# Editing a minibinder against a EutP/PduV family protein

The target is a EutP/PduV family microcompartment system protein from Clostridium sardiniense.

Target sequence: MRKKRIMVVGPSRSGKTTIVNYLNDYNGPLKRTADVIYGENTMDIPSSYMENAWMYKHIIALAQDAKKIVFVLDSKNPKEVIGDGFSKLFNIEVIGVINKADSNYENIDKCKQSLKRIGIVEPYFLIRENSEVDIKKLKEYLLK

Starting minibinder: QEEEEEEEEEEEEEEEREYLKEIFELFDELNQIIKALEDNEDNQGLAREIRRNKVKVALESKNLKEMVKALEKLLKKYEKKVKKLQEEEEQ

Folding the sequences together gives this model.
């Protein structure tokens, strides 16, 4: 059985790359195939795929090789996400991650509401800036 | 002229969002069928077929409108197959 990767998605400026780096145990060269960046444990989906309705067919296809999906939002820059119901595309677990969760409660709550509209259920992983504890919890959950 | 171009772009984006919403709902329904089938080892082949064909349809479609129509046909096909299986189990 071939090893499947964690598919990482999110809007531009979500801090997605930081999450991707933490999830890879290997610090070697990343492999780029088209616009998707593959690490040992991840496939990093370009933010533009979430912002263009036509590109969603590529996300659907790539998810066949995913064991779980991580959707990353940045609480310091809480954006409206146009993918209401996005989680409905998948029959694998979709995990919500709120990055830079040191911001005020209102911004974190906006991120939680966005994840809810996307269809992602609680609990969400709140990742404080530079918190090794928060990252370790996420990594242990995703790689179990 | 610029105002008309902006209105046309907004109308196209709204149409695309509506198709995308329909696509999400159609996938949700197909995924529910897959989950119901996966509880029974005898239905694993059909579940795998649905998983493969929903992706194939999405990739082969040339636009979002065509994708909606193709997914609707696929959903009707598998709803019919599931109903038939349920009738056979009740006998």
């Amino acid at each position: 059985m071939r090893k499947k990767r964690i598919m990482v998605v999110g809007p531009s400026r979500s801090g997605k790359t930081t999450i991707v780096n933490y999830l890879n145990d290997y610090n070697g060269p990343l492999k780029r195939t088209a616009d998707v960046i593959y690490g040992e444990n991840t496939m990093d989906i370009p933010s533009s795929y979430m912002e263009n309705a036509w590109m969603y067919k590529h996300i659907i296809a790539l998810a066949q090789d995913a064991k779980k999906i991580v959707f990353v939002l940045d609480s310091k820059n809480p954006k409206e996400v146009i993918g209401d119901g996005f989680s409905k595309l998948f029959n694998i677990e979709v995990i919500g991650v709120i990055n830079k969760a040191d911001s005020n409660y209102e911004n974190i709550d906006k991120c939680k509401q966005s994840l809810k509209r996307i269809g992602i259920v609680e609990p969400y992983f709140l990742i404080r800036e530079n918190s090794e504890v928060d990252i370790k919890k996420l990594k242990e959950y995703l790689l179990k | 002229q610029e105002e008309e171009e902006e209105e046309e772009e907004e109308e196209e984006e709204e149409e695309e969002r509506e198709y995308l919403k329909e696509i999400f709902e159609l996938f949700d329904e197909l995924n529910q069928i897959i989950k119901a089938l996966e509880d029974n080892e005898d239905n694993q082949g059909l579940a795998r077929e649905i998983r493969r064909n929903k992706v194939k349809v999405a990739l082969e479609s040339k636009n979002l409108k065509e994708m909606v129509k193709a997914l609707e046909k696929l959903l009707k096909k598998y709803e019919k197959k599931v109903k038939k299986l349920q009738e056979e189990e009740e006998q």

All structures and outcomes here were computed, and none was checked by experiment.

## Step 1: E25K

E25K was predicted to impair binding. In the binder's first helix, E25 had packed against the target's K88 and formed a salt bridge with it, whereas lysine found no stable partner. Swapping an attraction for two like charges probably explained the loss, and the starting sequence remained the working design.

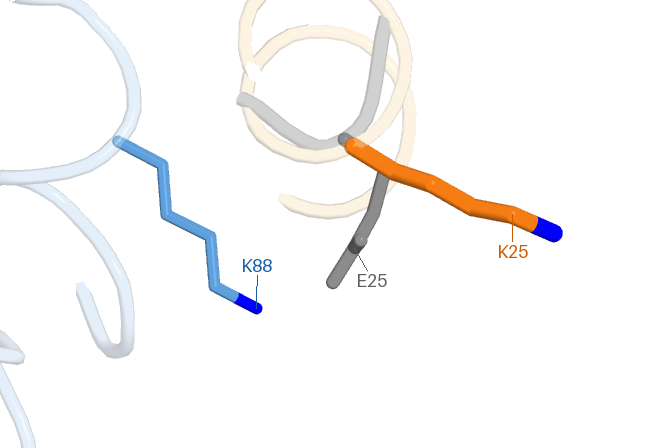
E25K beside the target's K88, with the old side chain gray, the new one orange and target residues blue. In every panel, a dashed line is a polar contact in that particular model; only those that persist from model to model count as bonds in the text.

## Step 2: R51N

R51N, in the second helix, gave a better predicted binder. Asparagine kept arginine's hydrogen bond to the target's N91, while the binder's L59 and M67 gained packing against the target's K57. The shorter side chain may have let the helices settle more closely. This became the working design.

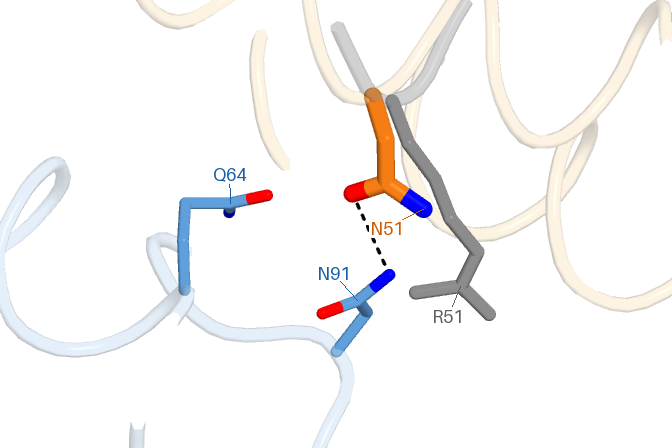
R51N with the target's Q64 and N91.

## Step 3: E25D, I34V, A58L, L64F

Together, E25D, I34V, A58L and L64F were far inferior by the score. The binder's D25 kept the salt bridge to the target's K88, and V34 stayed peripheral. The larger L58 reached the target's K57 and I60, and F64 added the target's A53 to its contact with W54, although the binder's M67 lost its packing. The contacts did not explain so large a drop, and the set was discarded.

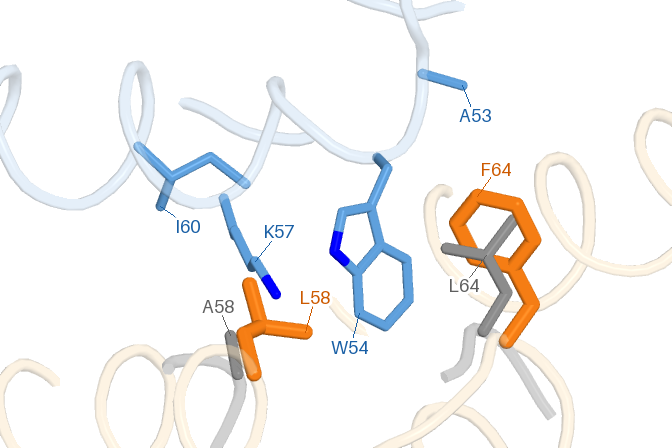
L64F and A58L with the target's A53, W54, K57 and I60.

## Step 4: I23Y, F24A, F27Q, L59M

I23Y, F24A, F27Q and L59M made a much poorer predicted binder, with no reliable placement on the target. The binder's F24 had covered the target's Y56, G83 to F86 and L89, while F27 had rested on the target's I60 and L89. Replacing both rings with a small and a polar side chain plausibly stripped away too much hydrophobic surface, though the other edits may have contributed. None was kept.

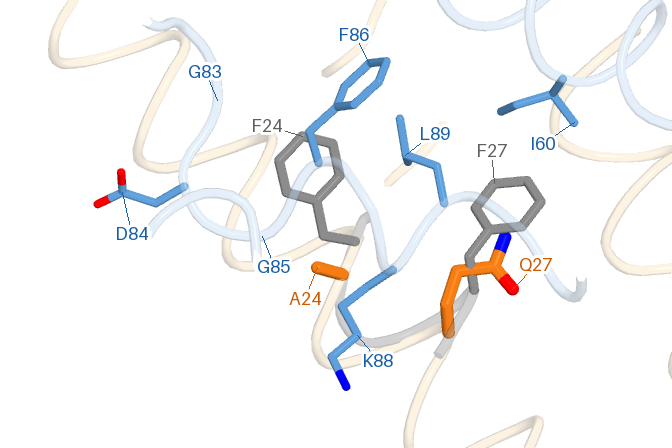
F24A and F27Q with the target's I60, G83 to F86, K88 and L89.

## Step 5: E16D, F27M, D28K, N31F

Predicted binding fell sharply with E16D, F27M, D28K and N31F, and the model could not position the variant with confidence. The binder's N31 had hydrogen bonded to the target's backbone at K88, L89 and F90, which a phenylalanine side chain cannot do. The set also removed the binder's F27 ring and put a positive charge where D28 had met the target's K88. Any of these could have mattered, and the working design stood.

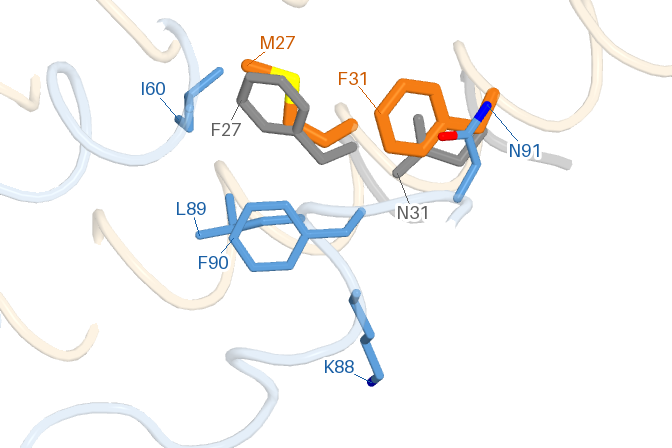
N31F and F27M with the target's I60 and K88 to N91.

## Step 6: D28E, I33L, N51R, K69E

The combination of D28E, I33L, N51R and K69E was inferior by the score. The binder's E28 gained a salt bridge to the target's K88 as E25 lost its packing there, and positions 33 and 69 stayed clear of the target. The restored R51 only grazed the target's Q64 and N91, where asparagine had made a hydrogen bond to N91. In light of step 2, that reversal was the likeliest cause, and the edits were dropped.

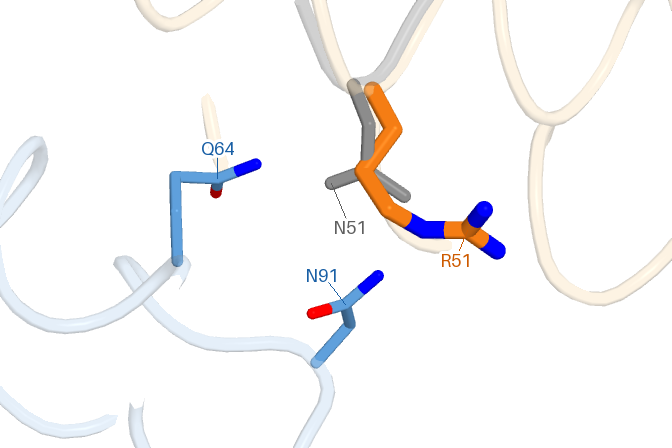
N51R with the target's Q64 and N91.

## Step 7: F24L, F27L, K54I, N63S

F24L, F27L, K54I and N63S were predicted to impair binding severely, leaving the arrangement of the complex uncertain. The binder's K54 and N63 had been marginal to the interface. Suspicion therefore fell on the two lost rings, which had shared the target's L89, but this step could not separate them. The variant was set aside.

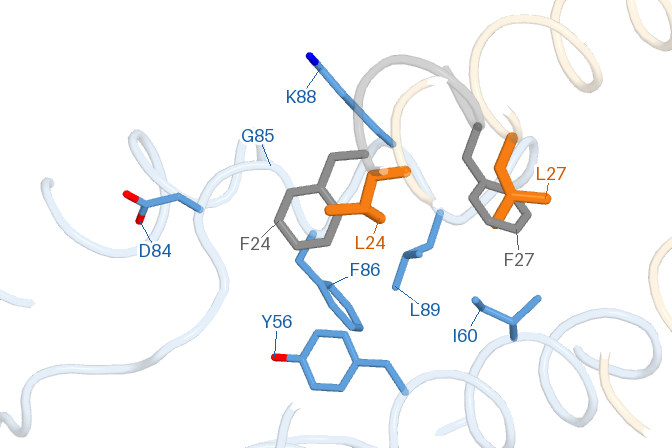
F24L and F27L with the target's Y56, I60, D84 to F86, K88 and L89.

## Step 8: F24E, K54Q, K62S, N63M

With F24E, K54Q, K62S and N63M, the design was a far poorer predicted binder and had no dependable bound position. The last three edits changed residues that had only brushed the target. Glutamate at the binder's position 24 would have faced a largely nonpolar patch that also included the target's acidic D84, a likely mismatch. Nothing was carried forward.

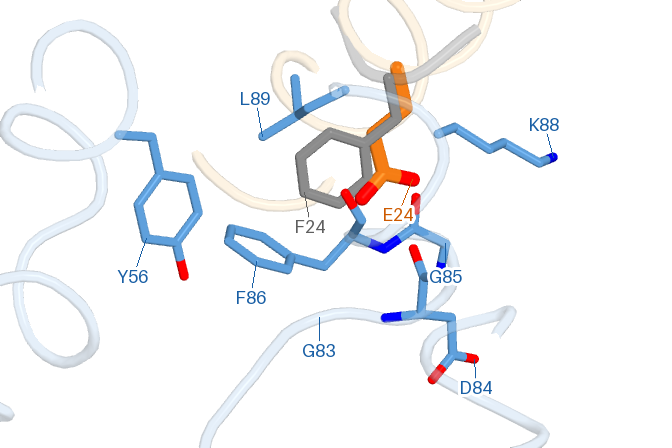
F24E, laid onto the earlier design's pose, with the target's Y56, G83 to F86, K88 and L89.

## Step 9: F27L, A58L

The pair F27L and A58L scored far worse, and no trustworthy complex emerged. Leucine is hydrophobic but may not have filled the space the binder's F27 occupied against the target's I60 and L89. Extra bulk at the binder's position 58 was also suspect, since A58L had been part of the large drop in step 3. Both were rejected.

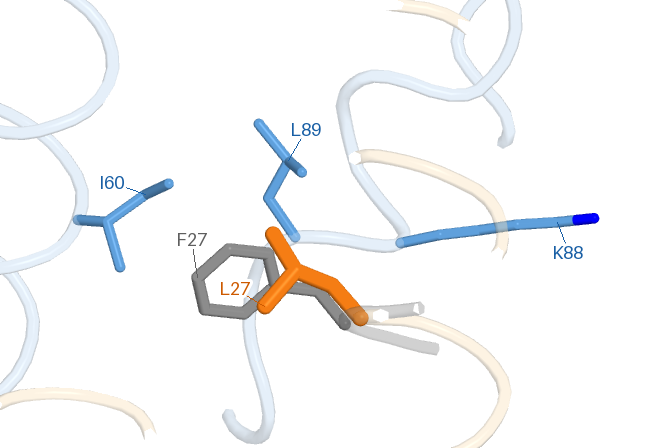
F27L with the target's I60, K88 and L89.

## Step 10: F24I, K62D

F24I with K62D was predicted to improve binding. The binder's I24 packed on the target's G85, K88 and L89, a smaller footprint than phenylalanine's, and E25 stopped packing against K88. In a binder loop, D62 skimmed the target's W54 just as lysine had. The contacts did not account for the gain, and neither edit was tested alone, but position 24 evidently did not need a ring. Both entered the working design.

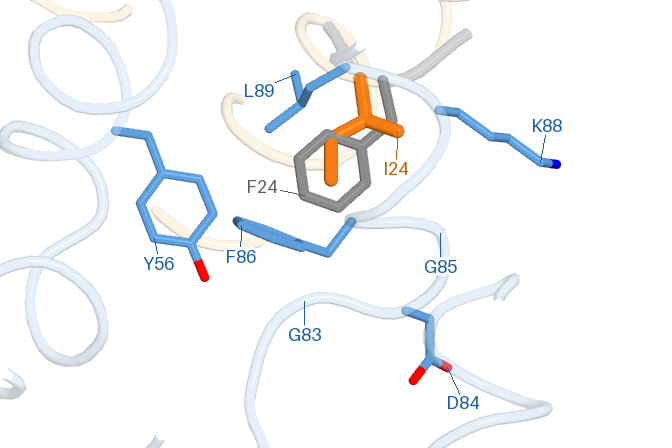
F24I with the target's Y56, G83 to F86, K88 and L89.

## Step 11: I23V, N31F, K54A, L59A

I23V, N31F, K54A and L59A proved far inferior by the score. The binder's F31 packed on the target's L89, F90 and N91 but gave up asparagine's backbone hydrogen bonds. Shortening the binder's L59 removed its packing on the target's K57 and A61, and the binder's M67 lost its packing too. New polar contacts from the binder's D28 and S61 apparently could not compensate, so the set was dropped.

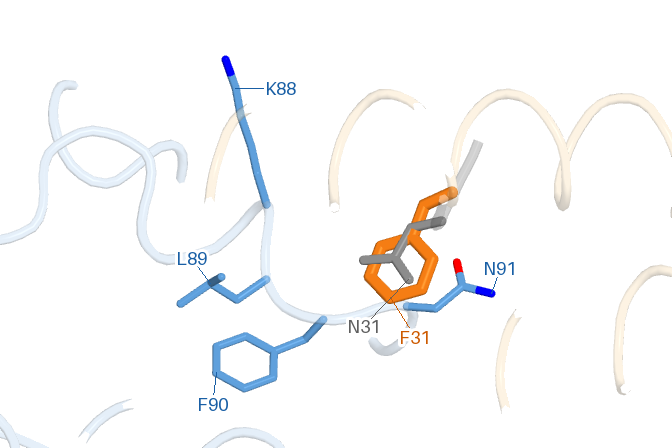
N31F with the target's K88 to N91.

## Step 12: E9S, E16N, K35R, L64M

A better predicted binder came from E9S, E16N, K35R and L64M. The binder's R35 hydrogen bonded to the target's N91, where lysine had made no lasting contact, and the binder's N31 gained a bond to the same residue. In the third helix, M64 kept leucine's packing on the target's A53 and W54, while N16 lightly met A53 and S9 remained away from the interface.

The binder's R17 also reached the target's I82, although L59 and M67 let go of the target's K57. The extra hydrogen bonds were a plausible source of the gain, but no single edit could be credited. All four joined the working design.

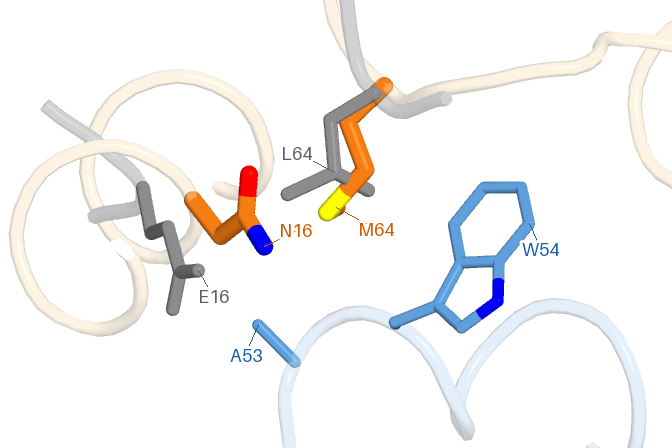
L64M and E16N with the target's A53 and W54.

## Step 13: E13N, N16V, L20M, N31Y

E13N, N16V, L20M and N31Y were predicted to weaken binding greatly. The binder's N13 lost glutamate's hydrogen bond to the backbone of the target's A53. Its Y31 still packed on the target's N91 but made none of asparagine's hydrogen bonds, and R35 lost its bond as well. These losses seemed to outweigh M20 reaching the target's L89 and new bonds from the binder's N51 and K54 to N91. The working design was unchanged.

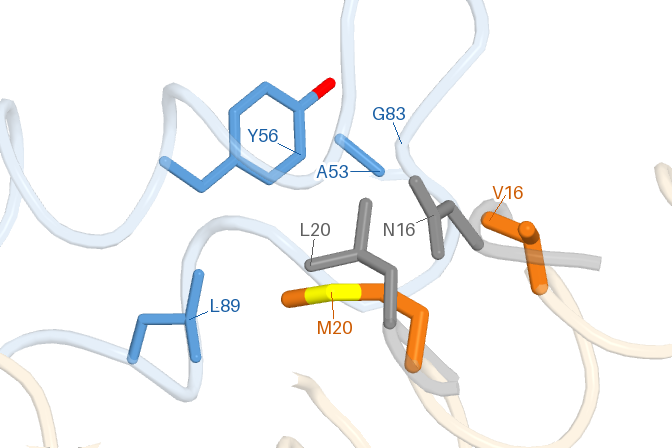
L20M and N16V with the target's A53, Y56, G83 and L89.

## Step 14: I24P, D28G, I34R, M64L

The score dropped steeply for I24P, D28G, I34R and M64L. The binder's P24 packed only on the target's G85, and G28 scarcely met the target's K88. The binder's N31 lost hydrogen bonds to the target's L89 and N91, and L64 no longer packed on the target's A53. Proline and glycine both tend to destabilize helices, so they may have disturbed the first helix along its binding face. The edits were discarded.

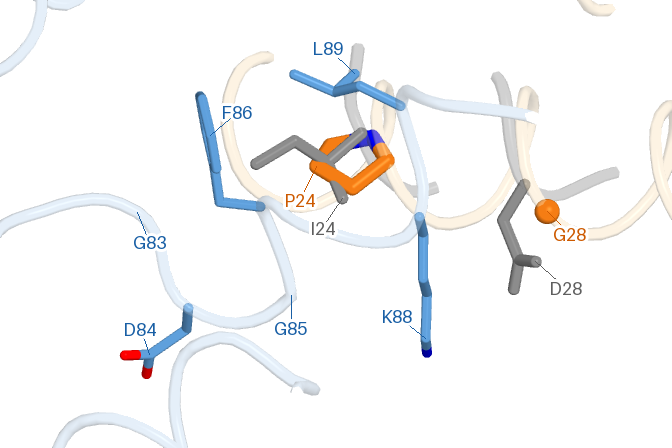
I24P and D28G with the target's G83 to F86, K88 and L89.

## Step 15: E5G

E5G left predicted binding about the same. Neither residue made a lasting contact with the target, and a glycine so near the binder's N-terminus probably had little effect on the interface. It was not adopted.

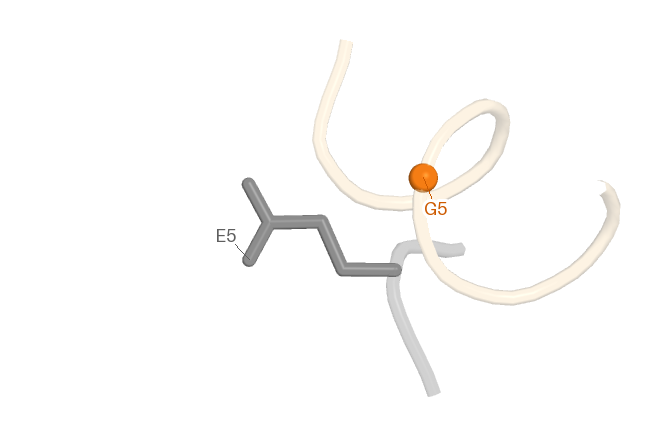
E5G, with no target residue near enough to be drawn.

## Step 16: D28A

D28A was roughly level by the score. Alanine still packed against the target's K88, and the binder's E25 regained its salt bridge to that lysine. An acid at position 28 thus seemed dispensable, perhaps because E25 could supply the charge. The working design kept D28.

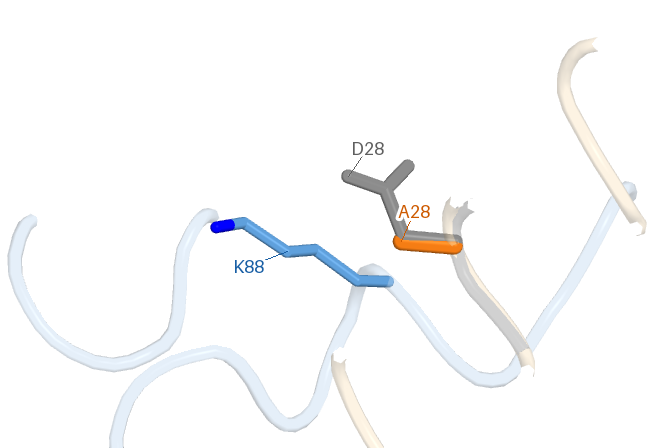
D28A with the target's K88.

## Step 17: F27M, N31Y, V55A, A58V

F27M, N31Y, V55A and A58V yielded a poorer predicted binder. The binder's M27 held the target's L89 but lost I60, which the binder's V58 now touched. Its A55 gave up valine's packing on the target's A61 and Q64. The binder's Y31 packed along the target's L89 to N91 but kept only the hydrogen bond to the L89 backbone. The added packing apparently did not replace what was lost, and none of the edits was retained.

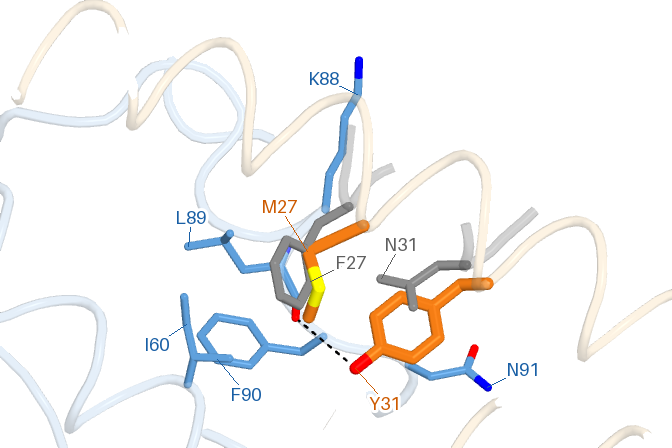
N31Y and F27M with the target's I60 and K88 to N91.

## Step 18: D28A, K54L, V57A, E90Q

D28A, K54L, V57A and E90Q were predicted to impair binding. Since D28A alone had been neutral, the other edits or their combination were more likely responsible. The binder's L54 lost lysine's faint contact with the target's N91, while binder positions 57 and 90 touched nothing on the target. The binder's A58 gained the target's I60 as V55 lost the target's A61, hinting at a shift of the second helix. The set was not kept.

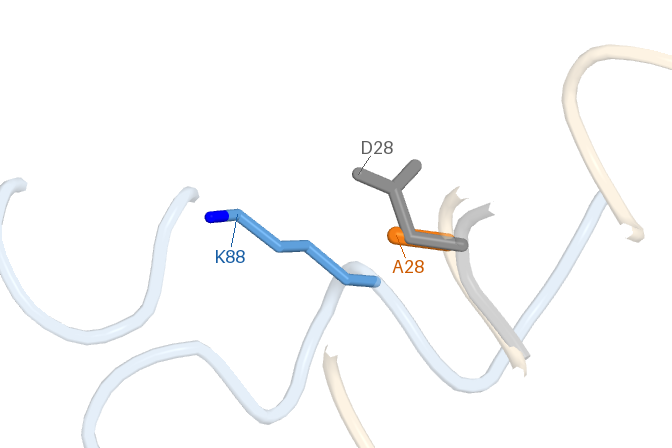
D28A with the target's K88.

## The final design and what the target favors

The best design was the one from step 12, carrying E9S, E16N, F24I, K35R, R51N, K62D and L64M. It was a far better predicted binder than the start, with a confidently modelled interface.

Final sequence: QEEEEEEESEEEEEENREYLKEIIELFDELNQIIRALEDNEDNQGLAREINRNKVKVALESDNMKEMVKALEKLLKKYEKKVKKLQEEEEQ

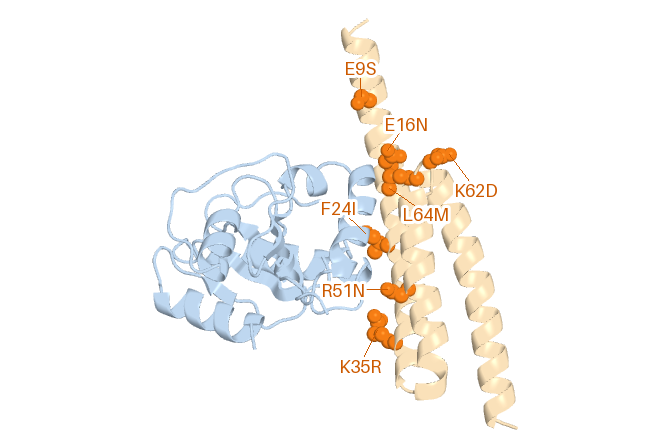
The final complex, with the target pale blue, the binder pale orange and side chains that differ from the start as orange spheres.

The predictions favored a hydrophobic face on the binder's first helix, with L20 on the target's A53 and Y56, I24 on its G83, G85, K88 and L89, and F27 on its I60 and L89. The binder's V55 and L59 extended this packing to the target's A61, and M64 and M67 covered the target's W54.

Around that face, they favored hydrogen-bonding side chains. The binder's N31 bonded to the target's K88 and L89 backbone and, with R35, to its N91, while E13 reached the backbone of the target's A53. Asparagine was preferred to arginine at the binder's position 51, where it finally bonded to the target's Q64.

The clearest thing to avoid was lysine at the binder's position 25, opposite the target's K88. Every variant that replaced F27, put an aromatic ring at position 31, enlarged A58, or placed glutamate or proline at position 24 also scored worse, although those edits were always made alongside others.